Biochemist: The starting design is an antibody Fv against a DUF3253 domain-containing protein from Dothideomycetidae.

The target: MDEGARNTVEEHLRDFLAKREPPKTLCPSEVARALSAEELNSLGHANWRDAMPSIREVAWRLRAEGVCEVMQKGNPVPQNIHLEDITGPIRLRRPT

The starting design: VH: EVQLVQSGAEVKKPGASVKVSCKASGYTFTEYAIHWVRQAPGQGLEWIGYIFPGDGDTTYRRKFQGRVTMTADTSTSTVYMELSSLRSEDTAVYYCARGDQPSETITYFAYWGQGTLVTVSS VL: DVQVTQSPSSLSASVGDRVTITCRSSQSLSESNYGNDLSWYLHKPGKAPQLLIYEASNRASGVPDRFSGSGSGTDFTLTISSLQPEDFATYYCQQIYKNVYTFGQGTKVEIK

The two are predicted to dock like this:
Amino acid sequence: MDEGARNTVEEHLRDFLAKREPPKTLCPSEVARALSAEELNSLGHANWRDAMPSIREVAWRLRAEGVCEVMQKGNPVPQNIHLEDITGPIRLRRPT
Amino acid sequence: EVQLVQSGAEVKKPGASVKVSCKASGYTFTEYAIHWVRQAPGQGLEWIGYIFPGDGDTTYRRKFQGRVTMTADTSTSTVYMELSSLRSEDTAVYYCARGDQPSETITYFAYWGQGTLVTVSS
Amino acid sequence: DVQVTQSPSSLSASVGDRVTITCRSSQSLSESNYGNDLSWYLHKPGKAPQLLIYEASNRASGVPDRFSGSGSGTDFTLTISSLQPEDFATYYCQQIYKNVYTFGQGTKVEIK
């Protein structure tokens, strides 16, 4: 994913995080479905579902920067868990 | 087997509130959103909103904002939808529904409760 | 807000007929990301709605081959190739747009 495409995803994700007041969370698919057709094309994706790995990648980077938390079953995912090791649905939230 | 079992029919007066329950079984309750959809007599289906039981996240259709509250009790795997300030036009069958995926990609409703008739009359 | 319009509102047909129902979304074509997030449901009085088609064209588990969906963007079609007595029902399309779920107004299919 190139830098411009990553910045586009990050901009959308930060907007959702700003609007979603903790302890509420958001689903990564909300970010993917907010992408326009042009934005999806710039990411190299035909549809929003194909963008889901890109959304998760940006979310993990923002988590490492302290911008968001990654949640499973209502609890923050431990910081030592890597993106490639996570299984099941995740939620995203601003740090409290 | 996934099942959504709703509470029984209710009769209410205008201005009252109603709380409908939806008990889930056959899956990991905290991993799926539960949506509520209603149908007034002679009308089509109308989406009300959803709750994600894992963290209590809710989204409501703007029309219902301020009148609807959805909650979840993870100890009983039960979702509740409360609608306040009832009017005669709130008479409807209320359904709970769930998507088919445990992930963040929910776009359609694969599983439905049996429905709960709420009648609002003076 | 998004409107999703079905056509026709009702129809009468005989067993064995081919039935076509259309669904059109009011949102801009520039939002094509949402165009394939359309599903079709069958609803009979006294029963819960039943998913027939998801993602525009995929048949849900257990749904007979006579049901098919097509379309993309803003225009979608449900086809019943040979209407059966059990297909007497009201049919709804449903789309998601910006995390709001919207049903069409319904199409009542009556058997002559």
């Amino acid at each position: 994913m190139d830098e411009g495409a990553r910045n586009t995803v990050e901009e959308h994700l930060r907007d959702f995080l700003a609007k979603r007041e903790p302890p509420k969370t958001l689903c990564p698919s909300e970010v993917a479905r907010a992408l326009s057709a042009e934005e999806l094309n710039s990411l190299g994706h035909a549809n929003w579902r194909d963008a889901m790995p890109s959304i998760r990648e940006v979310a993990w980077r923002l988590r490492a920067e302290g911008v968001c938390e990654v949640m499973q079953k209502g609890n923050p995912v431990p910081q030592n868990i890597h993106l490639e090791d996570i299984t099941g649905p995740i939620r995203l939230r601003r740090p409290t | 087997e996934v099942q959504l079992v709703q509470s029984g029919a209710e009769v209410k007066k205008p201005g009252a509130s109603v709380k409908v329950s939806c008990k889930a079984s056959g899956y990991t309750f905290t991993e799926y959103a539960i949506h509520w959809v209603r149908q007034a007599p002679g009308q089509g289906l109308e989406w009300i909103g959803y709750i994600f039981p894992g963290d209590g996240d809710t989204t409501y259709r703007r029309k219902f904002q301020g009148r609807v509250t959805m909650t979840a009790d993870t100890s009983t795997s039960t979702v509740y939808m409360e609608l306040s300030s009832l009017r005669s036009e709130d008479t409807a069958v209320y359904y709970c529904a769930r998507g088919d995926q445990p992930s963040e990609t929910i776009t359609y409703f694969a599983y439905w409760g049996q429905g709960t008739l709420v009648t609002v009359s003076s | 807000d998004v409107q999703v319009t079905q056509s026709p509102s009702s129809l009468s047909a005989s067993v064995g007929d081919r039935v076509t129902i259309t669904c059109r979304s009011s949102q801009s074509l520039s939002e094509s990301n949402y165009g394939n997030d359309l599903s079709w449901y069958l609803h009979k009085p006294g029963k819960a709605p039943q998913l027939l088609i998801y993602e525009a064209s995929n048949r849900a588990s257990g749904v007979p081959d006579r049901f098919s969906g097509s379309g993309s963007g803003t225009d979608f079609t449900l086809t019943i190739s040979s209407l059966q007595p059990e297909d007497f029902a009201t049919y709804y399309c449903q789309q998601i747009y910006k995390n709001v779920y919207t049903f069409g107004q319904g199409t009542k299919v009556e058997i002559k």

How does it sit?

Structural biologist: Every structure and outcome here is a computed prediction, with no lab measurement behind it. Numbering is sequential along each chain; binder residues carry VH or VL, and the rest are the target's.

The Fv sets acidic side chains against a basic surface. VH Glu31 pairs with Lys73, VH Asp55 with Arg91, VH Asp57 with Arg20 and Arg91, and VH Glu104 with Arg56. VL Asp37 and VL Glu55 meet Arg49, while VL Tyr34, VL Ile96 and VL Asn99 gather around Arg33.

Biochemist: Does VH G56P with VH P102L give better predicted affinity than the start has?

Structural biologist: No, poorer predicted affinity. VH Gly56 in CDR-H2 grazes Lys24, and VH Pro102 in CDR-H3 rests on Pro89; the variant cannot be placed reliably. Adding or removing proline changes backbone freedom, so either substitution could distort its loop.

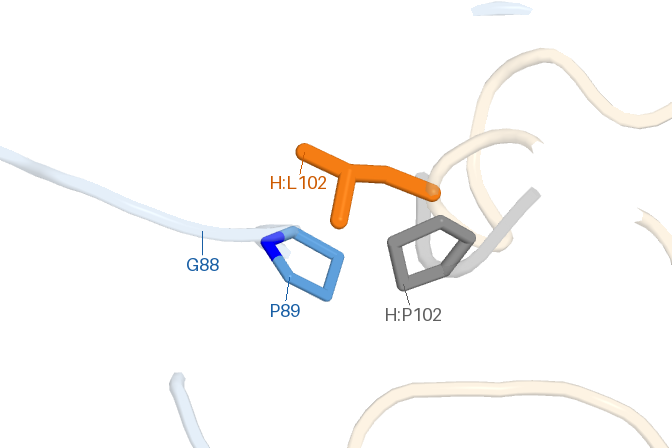
VH P102L beside target Gly88 and Pro89, with the old side chain gray, the new one orange and target residues blue. In every panel, a dashed line is a polar contact in that particular model; the text follows the consensus of the predictions, so the two can differ.

Biochemist: Gain, loss or no change from VH F52Y with VH E104I?

Structural biologist: A predicted loss. VH Phe52 lies against Arg91. VH Glu104 contacts Cys27, Pro28 and Met52, hydrogen-bonds to Ser29 through backbone, and pairs with Arg56. No dependable pose emerges for the variant. Isoleucine cannot keep that salt bridge, but the tyrosine may share the blame.

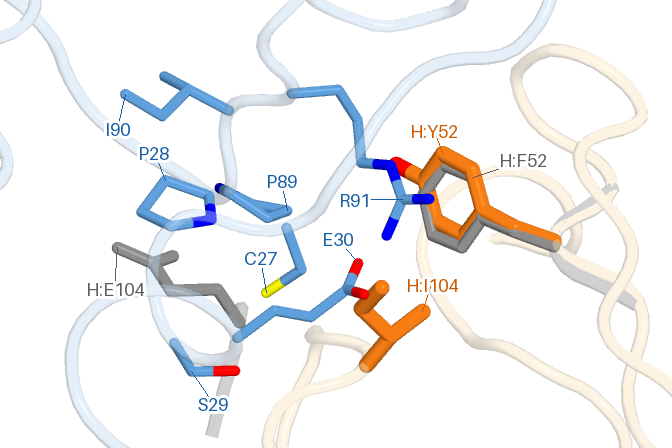
VH E104I and VH F52Y laid onto the earlier pose, near target Cys27 to Glu30 and Pro89 to Arg91.

Biochemist: Claim: the VH D57I variant is a better binder. Agree or disagree?

Structural biologist: Disagree; it is predicted to bind worse. VH Asp57 in CDR-H2 bridges Arg20 and Arg91, though it sits near the like charge of Glu30. With isoleucine, the placement is uncertain. Lost charge and added branched bulk cannot be separated in this comparison.

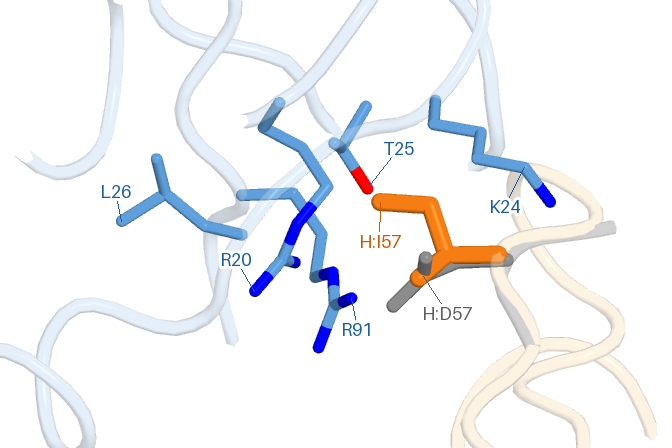
VH D57I laid onto the earlier pose, near target Arg20, Thr25 and Arg91.

Biochemist: Is the variant with VL I96L and VL Y101W going to bind worse?

Structural biologist: No, far better in the prediction, and it becomes the working design. In CDR-L3, VL Leu96 leans on Arg33 as the isoleucine does. VL Tyr101 only brushes Arg33, and the tryptophan has no consistent target contact. Elsewhere, backbone hydrogen bonds appear from VH Thr58 to Lys24 and VH Ser103 to Arg91. The local contacts don't explain the gain, and neither substitution can be credited alone.

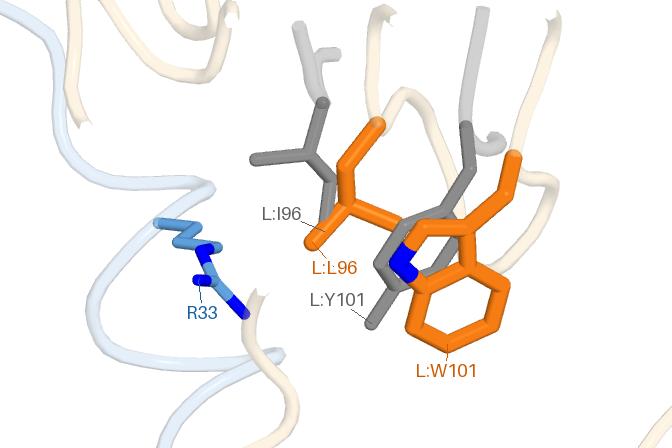
VL I96L and VL Y101W with target Arg33.

Biochemist: Would VH I106T tighten or loosen the grip?

Structural biologist: Loosen it, as modelled. VH Ile106 in CDR-H3 nestles against Cys27 and Glu30, with backbone hydrogen bonds to Ser29 and Arg33. Threonine keeps only the Arg33 bond, and the pose moves. The smaller, polar side chain probably fills that space less well.

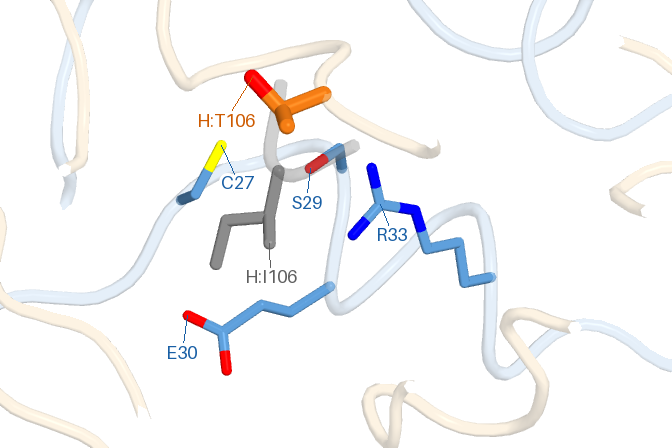
VH I106T among target Cys27, Ser29, Glu30 and Arg33.

Biochemist: Does VL E55F give better affinity than the working design has?

Structural biologist: No, poorer computed affinity. VL Glu55 in CDR-L2 both touches Arg49 and forms a salt bridge with it. Phenylalanine keeps the touch alone, suggesting that a ring cannot replace the charge.

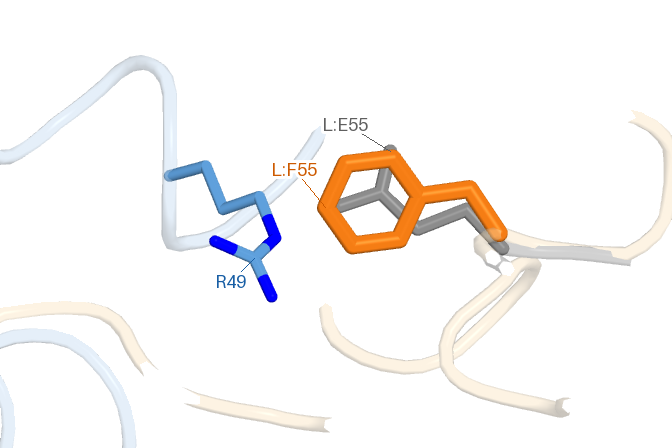
VL E55F beside target Arg49, with the old binder laid onto the new pose.

Biochemist: Gain, loss or no change from VL D37K?

Structural biologist: A large predicted loss. In the working design, VL Asp37 in CDR-L1 is salt-bridged to Arg33. The lysine variant finds no convincing pose, plausibly because it puts a positive charge beside that arginine.

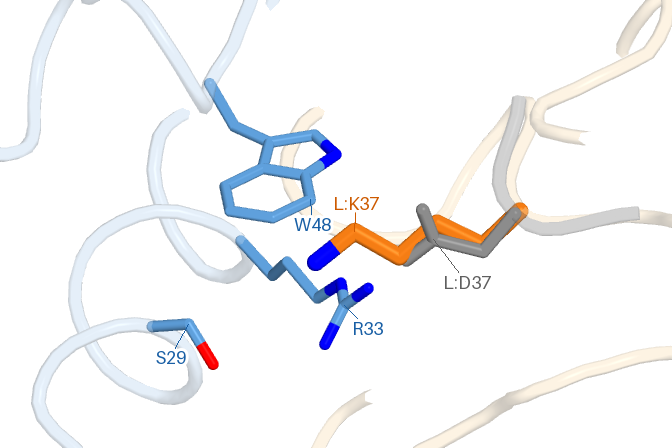
VL D37K laid onto the earlier pose, near target Ser29, Arg33 and Trp48.

Biochemist: Suppose I claim VL L96M makes a better binder. Do you agree?

Structural biologist: I disagree; it is expected to bind far worse. VL Leu96 sits against Arg33, whereas methionine leaves the complex without a trustworthy arrangement. Both leucine and isoleucine make that contact, so a compact, branched shape may matter more than hydrophobicity alone.

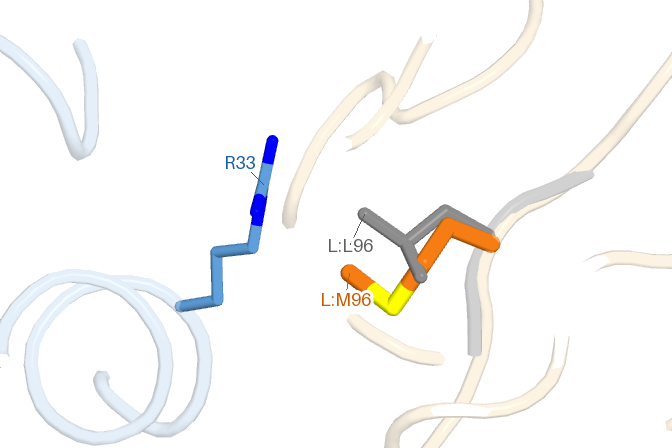
VL L96M laid onto the earlier pose, beside target Arg33.

Biochemist: Is VH D55H with VL E55Y going to bind worse?

Structural biologist: Yes, far worse by prediction. VH Asp55 now only skims Thr25, Gly74 and Arg91, while VL Glu55 pairs with Arg49. The variant has no reliable placement. Removing acids that face a basic surface is a likely cause, though each substitution's share is unknown.

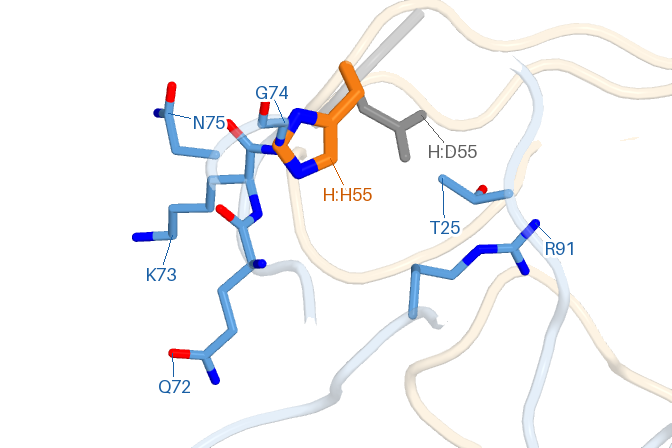
VH D55H laid onto the earlier pose, near target Thr25, Gly74 and Arg91.

Biochemist: Would VH T107V tighten or loosen the hold?

Structural biologist: Loosen it, the prediction says. VH Thr107 in CDR-H3 lightly touches Arg33 and Arg49. Valine swaps the hydroxyl for a methyl and settles on Trp48, but the pose shifts and the backbone bonds to Lys24 and Arg91 go. A polar group may suit those neighboring arginines better.

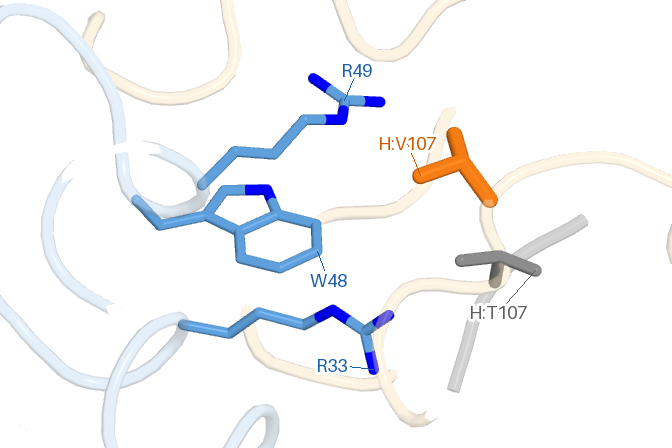
VH T107V among target Arg33, Trp48 and Arg49.

Biochemist: Does VH G54L give this binder better affinity?

Structural biologist: Yes, far better predicted affinity, and it joins the working design. VH Gly54 in CDR-H2 scarcely reaches the target loop at Lys73 and Gly74; leucine packs against it, probably covering surface that glycine leaves open. The pose also adjusts: VH Glu31 regains its Lys73 salt bridge, and VH Asp55 engages Lys24 and the Thr25 backbone.

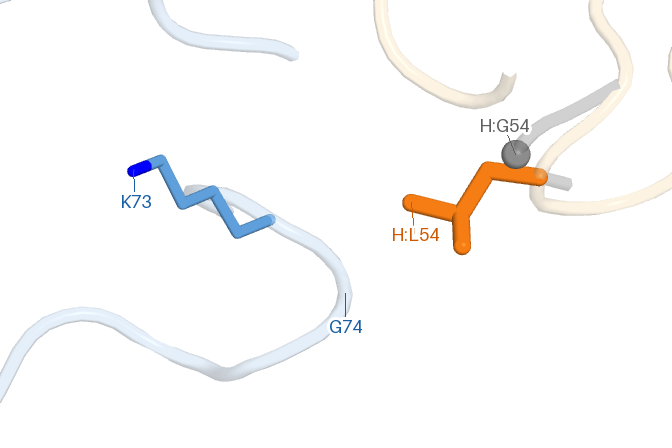
VH G54L beside target Lys73 and Gly74, with the old binder laid onto the new pose.

Biochemist: Gain, loss or no change from VH D57A?

Structural biologist: A predicted gain, so it is carried forward. Alanine stays against Arg20, giving up the Arg20 and Arg91 salt bridges but removing a negative charge near Glu30. VH Tyr50 now hydrogen-bonds to Glu30, and VH Thr59 to Arg20. Relief of repulsion may outweigh the lost bridges. Isoleucine also removes the charge yet fares worse, perhaps through bulk, although that comparison uses the starting design.

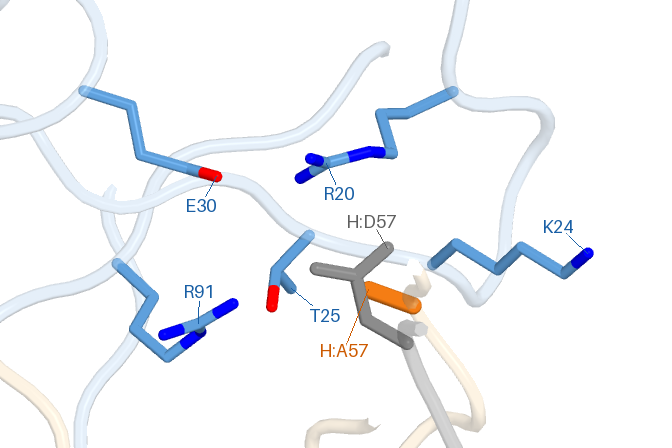
VH D57A among target Arg20, Glu30 and Arg91.

Biochemist: Claim: VH D55T improves on the working design. Agree or disagree?

Structural biologist: Disagree; its modelled binding is far worse. VH Asp55 now fits against Lys24 and Thr25, hydrogen-bonding to the latter's backbone and side chain. Threonine yields no credible pose; its short, branched side chain probably cannot reproduce the carboxylate's bonds.

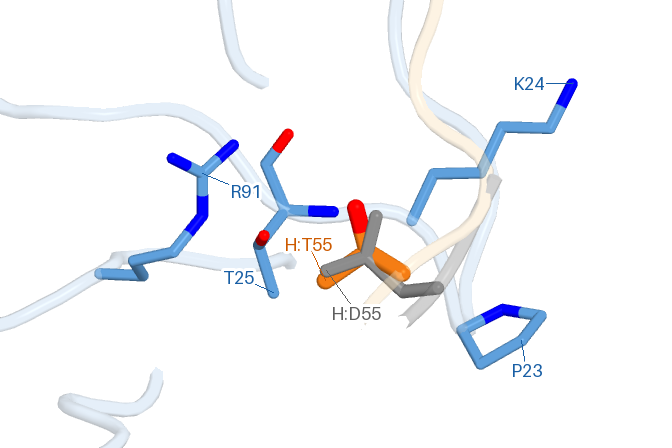
VH D55T laid onto the earlier pose, near target Lys24, Thr25 and Arg91.

Biochemist: Is the VL N33Y variant going to bind worse?

Structural biologist: No, about equally, as computed. VL Asn33 in CDR-L1 contacts Ala46 and Asn47. Tyrosine lies on Ala37 and Leu40 instead, while VL Glu31 loses Ala37. It looks like an even trade, and the asparagine stays.

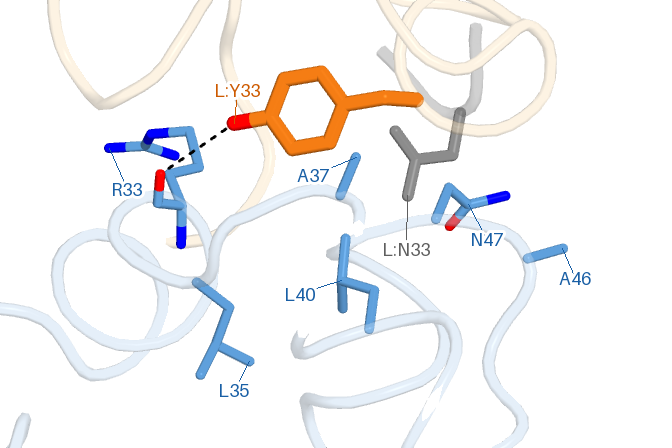
VL N33Y among target Ala37, Leu40, Ala46 and Asn47.

Biochemist: Would VH T105D tighten or loosen the grip?

Structural biologist: Likely neither, by prediction. VH Thr105 in CDR-H3 has only glancing contact with Cys27 and Ser29. Aspartate meets Trp48 and pairs with Arg49, but that arginine already has acidic partners, and stripping water from another carboxylate may cancel the benefit. The threonine stays.

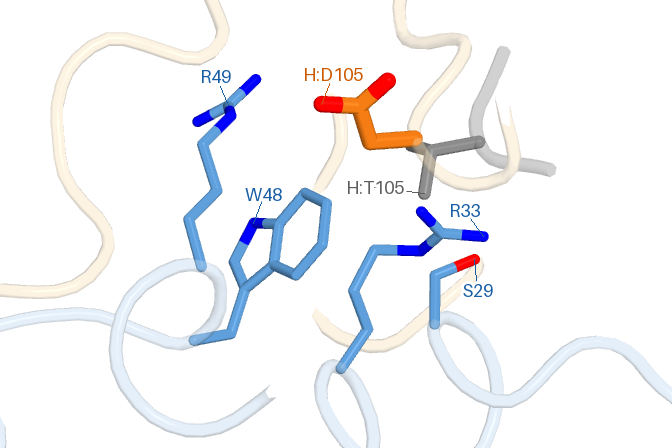
VH T105D among target Ser29, Trp48 and Arg49.

Biochemist: Does VH F52L give better affinity?

Structural biologist: No, poorer expected affinity. Both side chains contact Arg91 from CDR-H2, but a flat aromatic ring may suit arginine's positive guanidinium group better. Elsewhere, VL Tyr34 leaves Leu40 and gains a hydrogen bond to the Arg33 backbone.

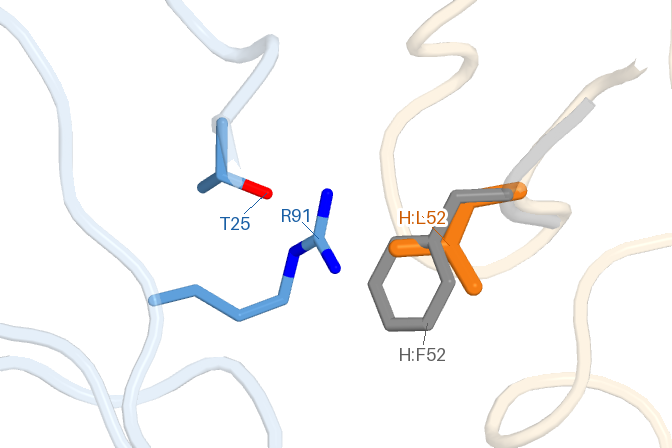
VH F52L beside target Thr25 and Arg91.

Biochemist: Which design comes out best overall?

Structural biologist: The one carrying VH G54L, VH D57A, VL I96L and VL Y101W. It is predicted to bind far better than the start, with a confidently modelled interface.

Its sequence: VH: EVQLVQSGAEVKKPGASVKVSCKASGYTFTEYAIHWVRQAPGQGLEWIGYIFPLDGATTYRRKFQGRVTMTADTSTSTVYMELSSLRSEDTAVYYCARGDQPSETITYFAYWGQGTLVTVSS VL: DVQVTQSPSSLSASVGDRVTITCRSSQSLSESNYGNDLSWYLHKPGKAPQLLIYEASNRASGVPDRFSGSGSGTDFTLTISSLQPEDFATYYCQQLYKNVWTFGQGTKVEIK

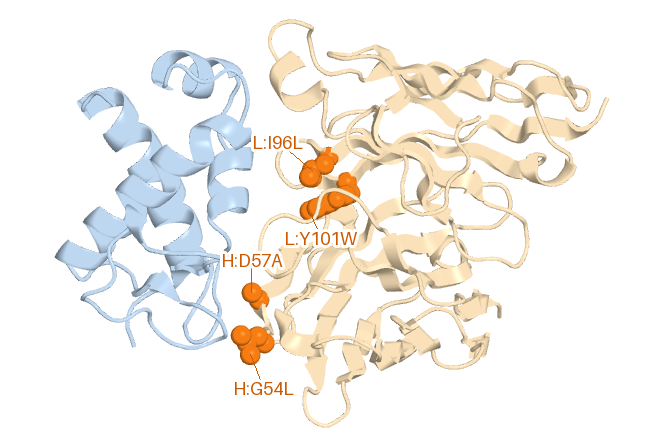
The whole final complex, with the target pale blue, the binder pale orange and side chains that differ from the start as orange spheres.

Biochemist: So what does this target want from a binder?

Structural biologist: The predictions favor acids in particular places: VL Asp37 and VL Glu55 by Arg49, VH Asp55 at Thr25 and, less certainly, VH Glu104 at Arg56. Near Glu30, they prefer the small, neutral VH Ala57.

For packing, they favor aromatic VH Phe52 on Arg91, VH Leu54 on Lys73 and Gly74, and VL Leu96 on Arg33, accompanied by VL Trp101. CDR-H3 does better with hydrophobic VH Ile106 and polar VH Thr107, while VL Asn33 and VH Thr105 tolerate the substitutions tried.

They disfavor reversing or removing those VL charges, threonine at VH position 55, branched bulk at VH position 57 and methionine at VL position 96.